# Fitting an antibody to a YlxR domain

The surface this antibody covers is mostly helical. It takes in a glutamate-rich helix at the target's C-terminal end, the tip of the chain just beyond it, and neighbouring patches of charged and hydrophobic side chains. The target is a YlxR domain-containing protein from Campylobacterota, and the binder is an Fv made of heavy-chain (HC) and light-chain (LC) variable domains.

Target sequence: MKKNEPIRMCISCRTRKPQKSLIRLQHNNSTIVPFKGIGRSFYVCRECSLIEKKLRGLVKRFSLNDEAKEQLIQYLEGVR

Starting antibody: VH: EVQLVESGGGLVKPGGSLRLSCAASGFTFDKYAMHWVRQAPGKGLEWVSSISVILDETYYADSVKGRFTISRDNSGNSLFLQMNSLRVEDTAVYYCARIGYVVDSSGKTKQVWNWGQGTLVTVSS VL: QSVLTQTPSASGTPGQRVTISCSGSRSDLSDEYLYWFQQFPGAAPQLLIYRNNLQGSGVPARFSGSKSDTSASLAISGLRSEDEAHYYCAAHDVKKNNWVFGGGTKVTVL

Predicted starting complex, target first:
């Protein structure tokens, strides 16, 4: 019996993976937060969440200030 | 107030098994990865194992792979380490730990690690 | 063996600056975050420095960290008697999601 599992793409490396294996995030008011259930979301794989270069790419892409960057990194370090 | 309390340590012969527990309170347990770190008497720190929030993926030091299993019960706010095929070199105080953060009075986010007091495992003939 | 090597001891008098080193291969440090922990006898470790040079929660500014591709340093300025402890560097391997600790440095305040 086949499972109907959504496949999503990591925004950083563009690798496709099952949605459940990805960290689901949301851009909100110049911050990145865990997905809150409504609105546009995006995904980062676990490997990219560990890589400083990929994190800097997210900071630049979403124009995060230093505190928003720090909050994102702390969330990612806390889940992985 | 974050608290972590380890239990289940004791004396065991080589080849034996123990199961360690870590009771957690003061934070949303299922939103944090959890870690085991050990310290042999008079020696330095050694990371043992982690369990992530992402699909509960597990990670192990090479020295314990295949013998130790980390797991968690999110409804019971508990972390576990099943230790099988124990060896004398597994003798250590075992700590559970969480990597968290606080926002200080100036609004800046700072990392904090929360640790339990440790539980002693002694593997001896 | 640990891939992070620390000098085993360091000492100073109150008010002095003490520096502790931590070294490894280029691949171990250039792609990894560096952390420092303080441990008093009979107690669990406490975070001092995270991601190379950031002070952890409640850590005084007199503790500072730096990192290059193959080495890291912890500096304690204005040494106080309460700084007598063991200090451990640690690295987080970004690919394996593994942690490694150095062997530790005992700091003695004379």
């Amino acid at each position: 019996m086949k499972k109907n599992e959504p496949i999503r793409m990591c925004i950083s490396c563009r690798t496709r993976k099952p949605q459940k294996s990805l960290i689901r995030l949301q851009h909100n008011n110049s911050t990145i937060v865990p997905f809150k259930g409504i609105g546009r979301s995006f995904y980062v794989c676990r490997e990219c969440s560990l890589i400083e270069k990929k994190l800097r790419g997210l900071v630049k892409r979403f124009s995060l200030n230093d505190e928003a960057k720090e909050q994102l990194i702390q969330y990612l370090e806390g889940v992985r | 107030e974050v608290q972590l309390v380890e239990s289940g340590g004791g004396l065991v012969k080589p080849g034996g098994s123990l199961r360690l527990s870590c009771a957690a309170s003061g934070f949303t347990f299922d939103k944090y990865a959890m870690h085991w770190v050990r310290q042999a008497p008079g020696k330095g720190l050694e990371w043992v194992s982690s369990i992530s929030v992402i699909l509960d993926e597990t990670y192990y030091a090479d020295s314990v792979k295949g013998r130790f299993t980390i797991s968690r019960d999110n409804s019971g706010n508990s972390l576990f380490l099943q230790m099988n095929s124990l060896r004398v070199e597994d003798t250590a105080v075992y700590y559970c730990a969480r990597i968290g953060y606080v926002v200080d009075s100036s609004g800046k986010t700072k990392q904090v690690w929360n640790w339990g007091q440790g539980t002693l495992v002694t593997v001896s003939s | 063996q640990s891939v992070l090597t620390q000098t085993p001891s360091a000492s100073g008098t109150p008010g002095q600056r003490v520096t502790i080193s931590c070294s490894g291969s280029r691949s171990d440090l250039s792609d990894e975050y560096l952390y420092w922990f303080q441990q008093f006898p009979g107690a669990a470790p406490q975070l001092l420095i995270y991601r190379n040079n950031l002070q952890g929660s409640g850590v005084p500014a007199r503790f500072s960290g730096s990192k290059s591709d193959t080495s890291a340093s912890l500096a304690i300025s204005g040494l106080r008697s309460e700084d007598e402890a063991h200090y451990y560097c640690a690295a987080h391997d970004v690919k394996k999601n593994n942690w490694v600790f150095g062997g530790g440095t005992k700091v003695t305040v004379l």

Every effect described here rests on a computed assessment of a predicted structure, so neither structures nor outcomes are measured. Numbering runs sequentially along each chain, without a standard antibody scheme. Each variant is compared with the parent sequence, meaning the best design up to that point.

## The HC loops around the target's tail

What happens on changing HC alanine 33 to leucine? Predicted affinity falls sharply. In the parent sequence, this CDR-H1 alanine makes a backbone hydrogen bond with target Gly78 and rests against Val79 and Arg80. With leucine, the antibody cannot be placed reliably on the target. A likely reason is that backbones this close leave little room for a larger side chain.

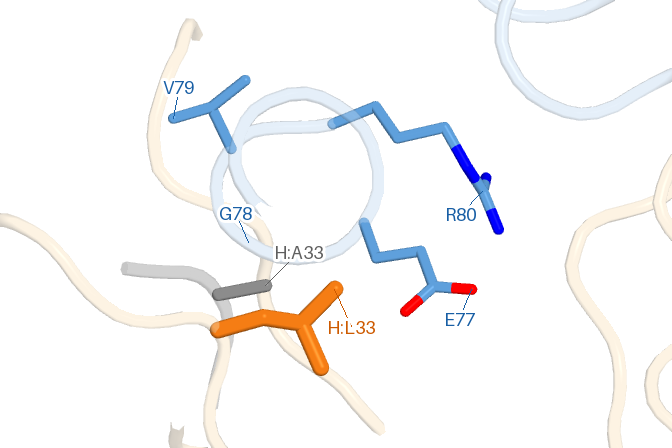
HC alanine 33 to leucine beside target Glu77 through Arg80, with the old side chain in gray, the new one in orange and the target residues in blue. Here and below, any dashes link polar atoms that lie close in one sampled model; the text goes by what most predictions agree on, which may be fewer bonds.

How does a variant fare that combines HC lysine 31 to tyrosine with HC leucine 55 to phenylalanine? It suffers a large fall in predicted affinity. Either residue at HC position 31 only grazes target Gly78 and Val79. In CDR-H2, the leucine lies against target Lys20 and Ser21, whereas phenylalanine meets Ser21, Leu22, Ile23 and Arg46. These contacts do not explain the loss, and neither substitution can be singled out.

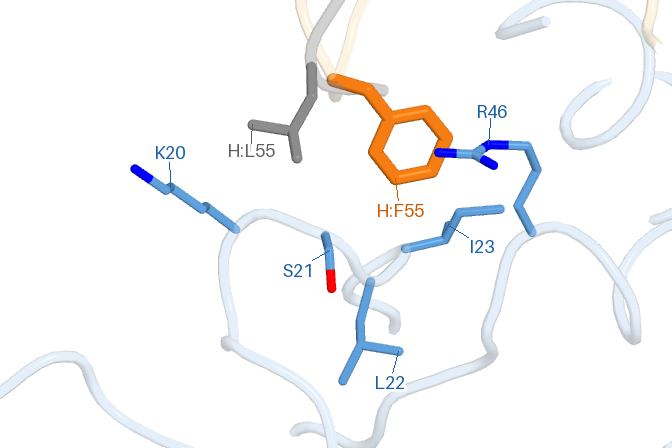
HC leucine 55 to phenylalanine, with target Lys20 through Ile23 and Arg46.

What about HC leucine 55 to isoleucine alone? Predicted affinity holds about level, and the parent sequence is kept. Isoleucine leaves target Ser21 and only brushes Lys20. Elsewhere, hydrogen bonds from HC Thr109 to target Glu67 and from HC Gln111 to target Gln74 disappear, which suggests that neither these bonds nor the leucine's packing are essential.

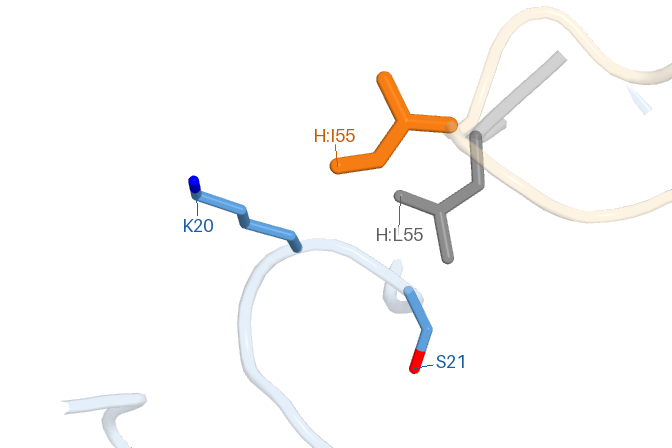
HC leucine 55 to isoleucine next to target Lys20 and Ser21.

## Along the C-terminal helix to its tip

Does it matter if HC glycine 107 to arginine is paired with LC tyrosine 50 to phenylalanine? Predicted affinity hardly moves, and the pair is not adopted. The CDR-H3 glycine has only a glancing contact with target Glu67, and arginine finds no stable partner. In the LC framework, phenylalanine lacks the hydroxyl that bonds to target Glu70, while HC Ile99 gains contact with target Glu77. The lost bond seems either minor or compensated.

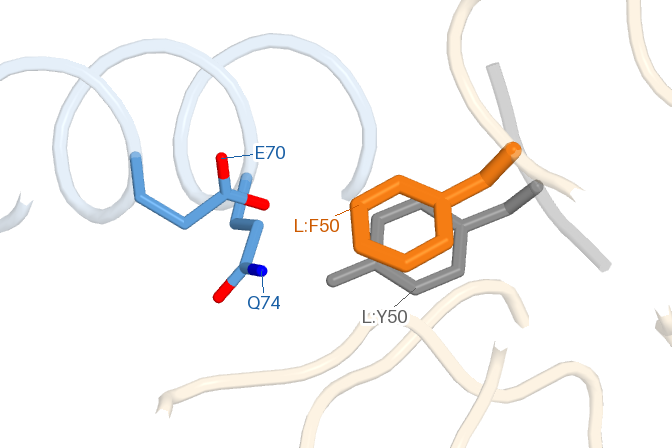
LC tyrosine 50 to phenylalanine near target Glu70 and Gln74.

What comes of changing HC serine 52 to lysine? Predicted affinity falls. Like serine, the CDR-H2 lysine sits against target Arg80, and it adds a hydrogen bond to that residue's backbone, while CDR-H3 contacts along the helix rearrange. Placing a long, positive side chain beside an arginine may cost more than the new bond returns.

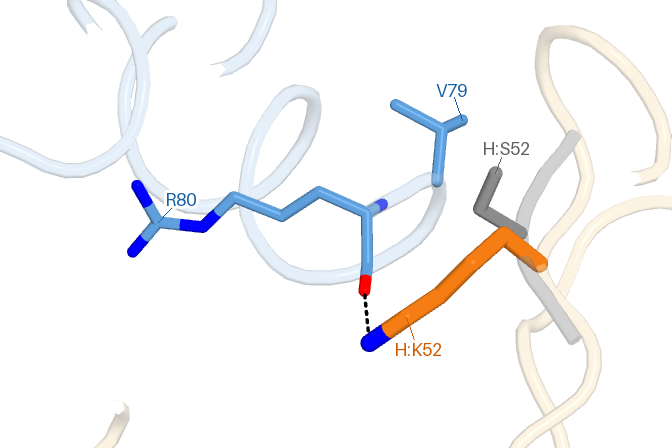
HC serine 52 to lysine beside target Val79 and Arg80.

How does the interface respond to HC alanine 33 to tryptophan together with LC tyrosine 33 to aspartate? There is a steep fall in predicted affinity, and no dependable binding arrangement emerges. Tryptophan probably crowds the backbone pairing with target Gly78, as inferred for leucine. Aspartate could also contribute, since it replaces a ring lying against target Glu52 with a charge that would repel that glutamate.

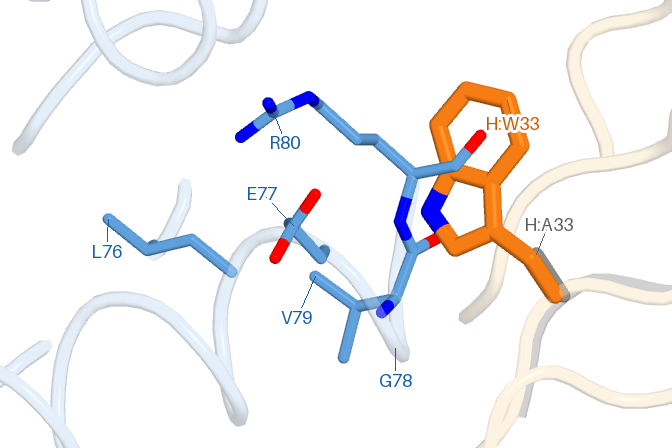
HC alanine 33 to tryptophan, overlaid on the parent sequence's pose, with target Leu76 through Arg80.

What follows from HC isoleucine 99 to histidine plus LC arginine 51 to tyrosine? Predicted affinity falls a long way. The CDR-H3 isoleucine merely skims target Gly78, but the CDR-L2 arginine forms salt bridges with target Glu70 and Glu77 and leans on Ile73. Losing its charge is a plausible cause, although the variant's placement is too uncertain to show new contacts and histidine may share the blame.

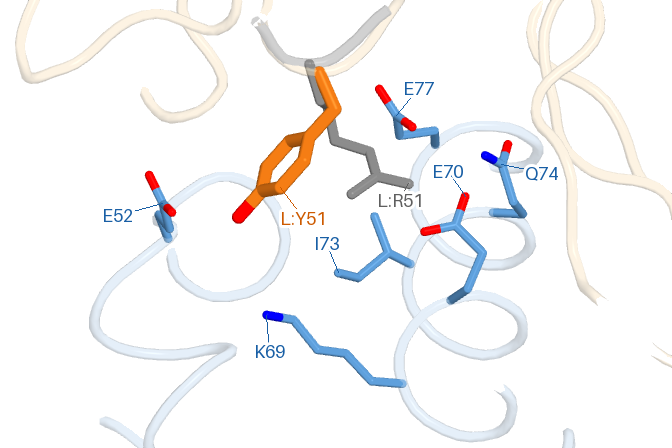
LC arginine 51 to tyrosine, superimposed on the parent sequence's pose, near target Glu70, Ile73, Gln74 and Glu77.

And if LC arginine 51 to tyrosine comes with HC serine 52 to tryptophan? The fall in predicted affinity is again large, with no trustworthy model of the complex. Tyrosine cannot replace the salt bridges to the acidic helix, and tryptophan may be too bulky beside target Arg80. Either could be disruptive.

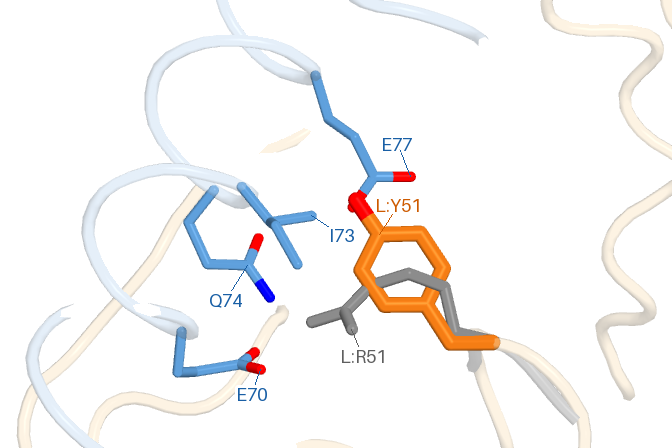
LC arginine 51 to tyrosine, placed on the parent sequence's pose, with target Glu70, Ile73, Gln74 and Glu77.

## The LC loops and the target's glutamates

What is the effect of HC valine 103 to tyrosine alongside LC leucine 54 to lysine? Predicted affinity rises, and this variant becomes the parent sequence. Where the CDR-L2 leucine scarcely reaches target Glu70, lysine lies against it and forms a salt bridge, although LC Tyr50 loses its hydrogen bond to the same glutamate. The HC valine has no lasting contact, and its replacement lightly touches target Glu67 and Gln71. Charge pairing is an appealing explanation, but the substitutions are not tested separately.

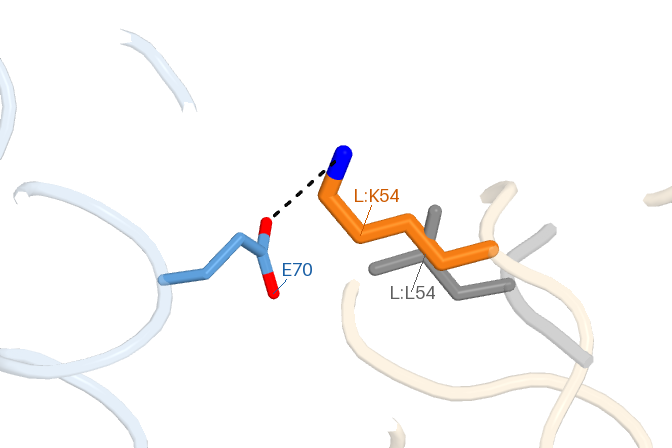
LC leucine 54 to lysine beside target Glu70.

Where does LC glutamate 32 to valine take this new parent sequence? It brings a rise in predicted affinity and is carried forward. The CDR-L1 glutamate sits at the fringe of target Glu52, and valine makes only faint contact with Leu50 and Glu52, so relief of charge repulsion is more plausible than improved packing. LC Arg51 also gains a hydrogen bond to target Gln74, as does the LC Asn97 backbone to target Arg46. The rise comes despite lost salt bridges from HC Glu57 to target Arg46 and from LC Lys67 to target Glu52.

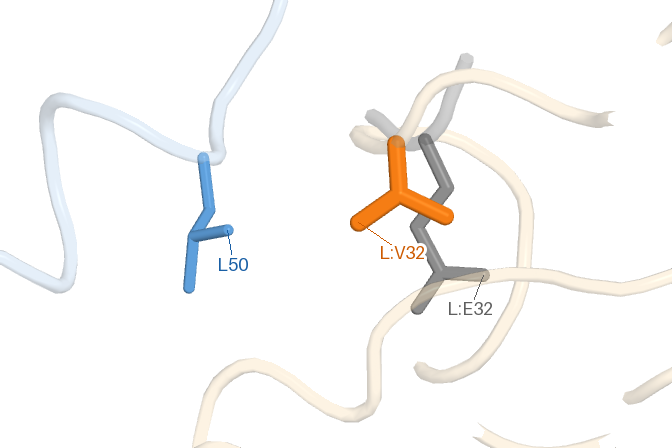
LC glutamate 32 to valine near target Leu50.

What does HC tyrosine 32 to aspartate do in company with LC arginine 51 to tyrosine? Predicted affinity falls heavily. The new LC tyrosine still meets target Ile73, but the salt bridges to Glu70 and Glu77 and the hydrogen bond to Gln74 are gone. In CDR-H1, aspartate retains little of the old ring's contact with target Gly78. Every variant lacking LC Arg51 fares badly, which points to its importance, though each carries another substitution.

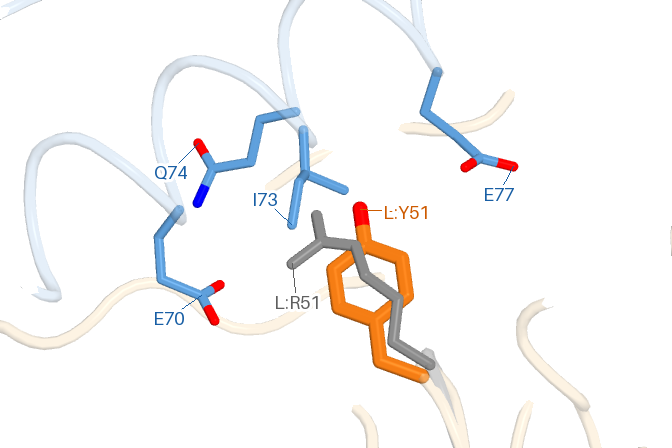
LC arginine 51 to tyrosine among target Glu70, Ile73, Gln74 and Glu77.

## The CDR-H3 backbone against the helix

How does HC glycine 100 to leucine turn out? Predicted affinity falls. In the current parent sequence, the glycine backbone forms a hydrogen bond with target Gln74. Leucine keeps no consistent target contact, and HC Gln111 also loses its hold on Gln74, while HC Tyr101 engages target Glu77. A side chain here probably hinders the loop's close approach to the helix.

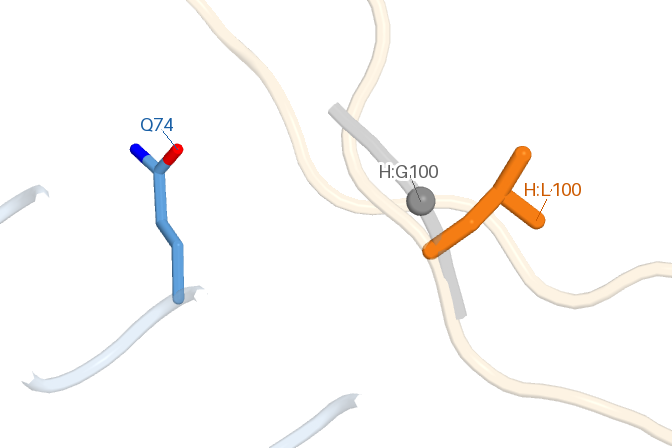
HC glycine 100 to leucine beside target Gln74.

What if the variant instead combines HC glycine 100 to alanine with LC asparagine 97 to aspartate? A large fall in predicted affinity results. Even with alanine, HC position 100 and HC Gln111 lose their contacts with target Gln74. In CDR-L3, aspartate trades the asparagine's hydrogen bonds to target Arg46 for packing and a salt bridge. The result fits a need for glycine without isolating it, and shows that a new salt bridge does not guarantee a gain.

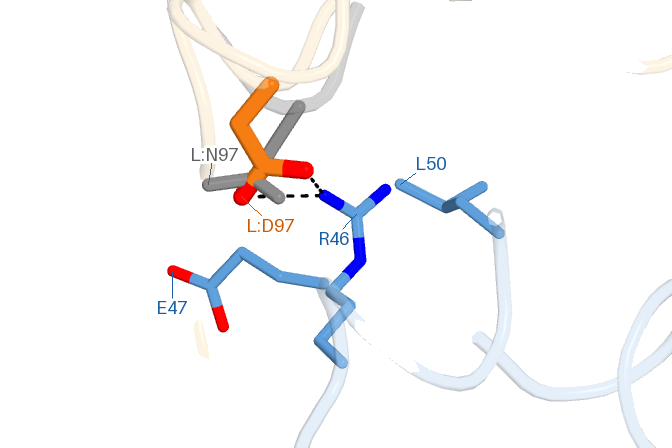
LC asparagine 97 to aspartate with target Arg46, Glu47 and Leu50.

## CDR-H2 and CDR-L3 on the surface around the tail

Which way do HC leucine 55 to asparagine and LC histidine 92 to glutamate move the design? Predicted affinity rises, and both enter the parent sequence. The CDR-L3 glutamate keeps the histidine's contact with target Leu50 and adds a salt bridge to Arg80. The HC leucine, by now lying against target Ser21, Leu22, Ile23 and Arg46, gives way to an asparagine against Lys20, and HC Ile54 gains contact with target Ser21. Pairing the terminal arginine with an acid may help, as may the rearranged CDR-H2, so the credit belongs to the pair.

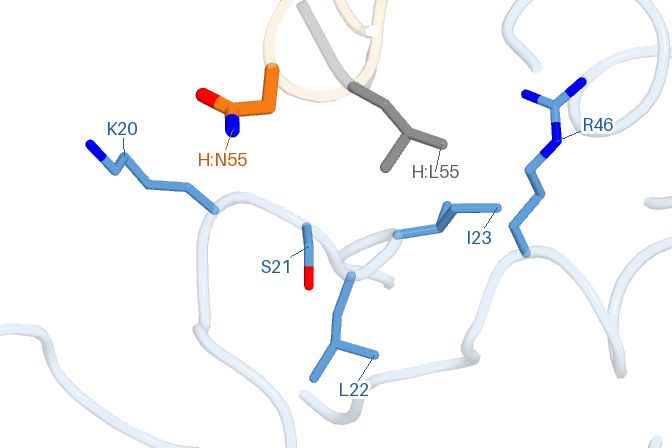
HC leucine 55 to asparagine, with target Lys20 through Ile23 and Arg46.

What results from HC isoleucine 54 to glutamine? Predicted affinity falls, so isoleucine stays. Glutamine preserves contact with target Ile23 and Val79 but loses Ser21, and HC Ser52 no longer bonds to the target's Val79 backbone. A branched hydrophobic side chain probably suits this largely nonpolar patch better than a flexible amide.

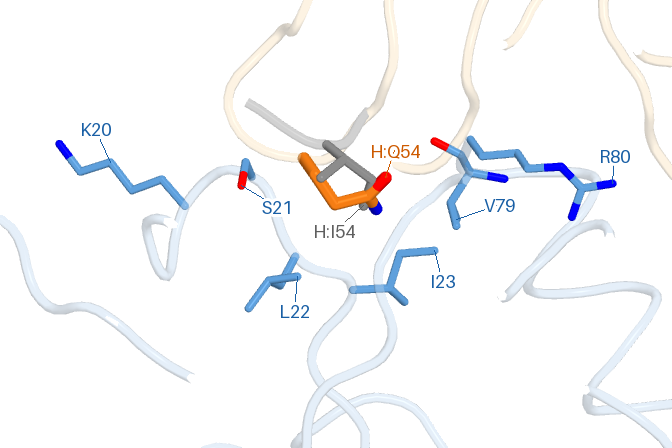
HC isoleucine 54 to glutamine, with target Lys20 through Ile23, Val79 and Arg80.

## The interface as a whole

The best design combines HC leucine 55 to asparagine and valine 103 to tyrosine with LC glutamate 32 to valine, leucine 54 to lysine and histidine 92 to glutamate. Its predicted affinity is far above that of the starting antibody, and its interface is modelled with confidence.

Final antibody: VH: EVQLVESGGGLVKPGGSLRLSCAASGFTFDKYAMHWVRQAPGKGLEWVSSISVINDETYYADSVKGRFTISRDNSGNSLFLQMNSLRVEDTAVYYCARIGYVYDSSGKTKQVWNWGQGTLVTVSS VL: QSVLTQTPSASGTPGQRVTISCSGSRSDLSDVYLYWFQQFPGAAPQLLIYRNNKQGSGVPARFSGSKSDTSASLAISGLRSEDEAHYYCAAEDVKKNNWVFGGGTKVTVL

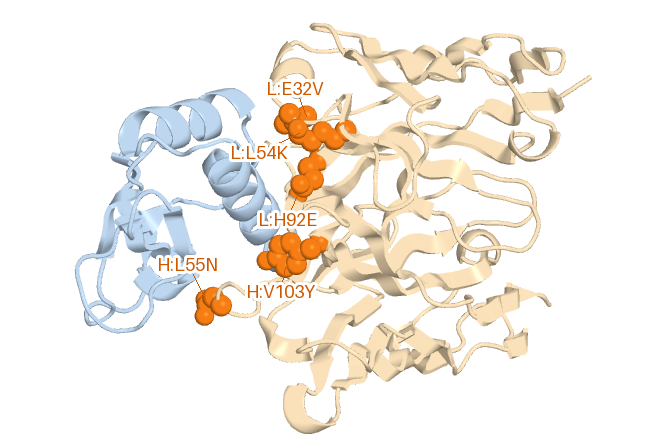
The whole final complex, with the target in pale blue, the antibody in pale orange and the side chains that differ from the start as orange spheres.

At the target's tail, the predictions favor close backbone pairing, with HC Ala33 bonded to target Gly78 and HC Val53 to target Val79. They prefer small residues at HC positions 33 and 52, and hydrophobic HC Ile54 against target Ile23 and Val79. HC position 55 need not be hydrophobic. Along the helix, they favor glycine at HC position 100, whose backbone reaches target Gln74.

Around these close contacts, the predictions favor complementary charge, though much of that evidence comes from paired substitutions. Positive LC Arg51 faces target Glu70 and Glu77, LC Lys54 joins it at Glu70, and acidic LC Glu92 meets target Arg80. Near target Glu52, neutral valine is preferred to glutamate at LC position 32. The changes to avoid, on these predictions, are added bulk against the tail, a side chain at HC position 100, a polar replacement for HC Ile54 and the loss of positive charge facing the acidic helix.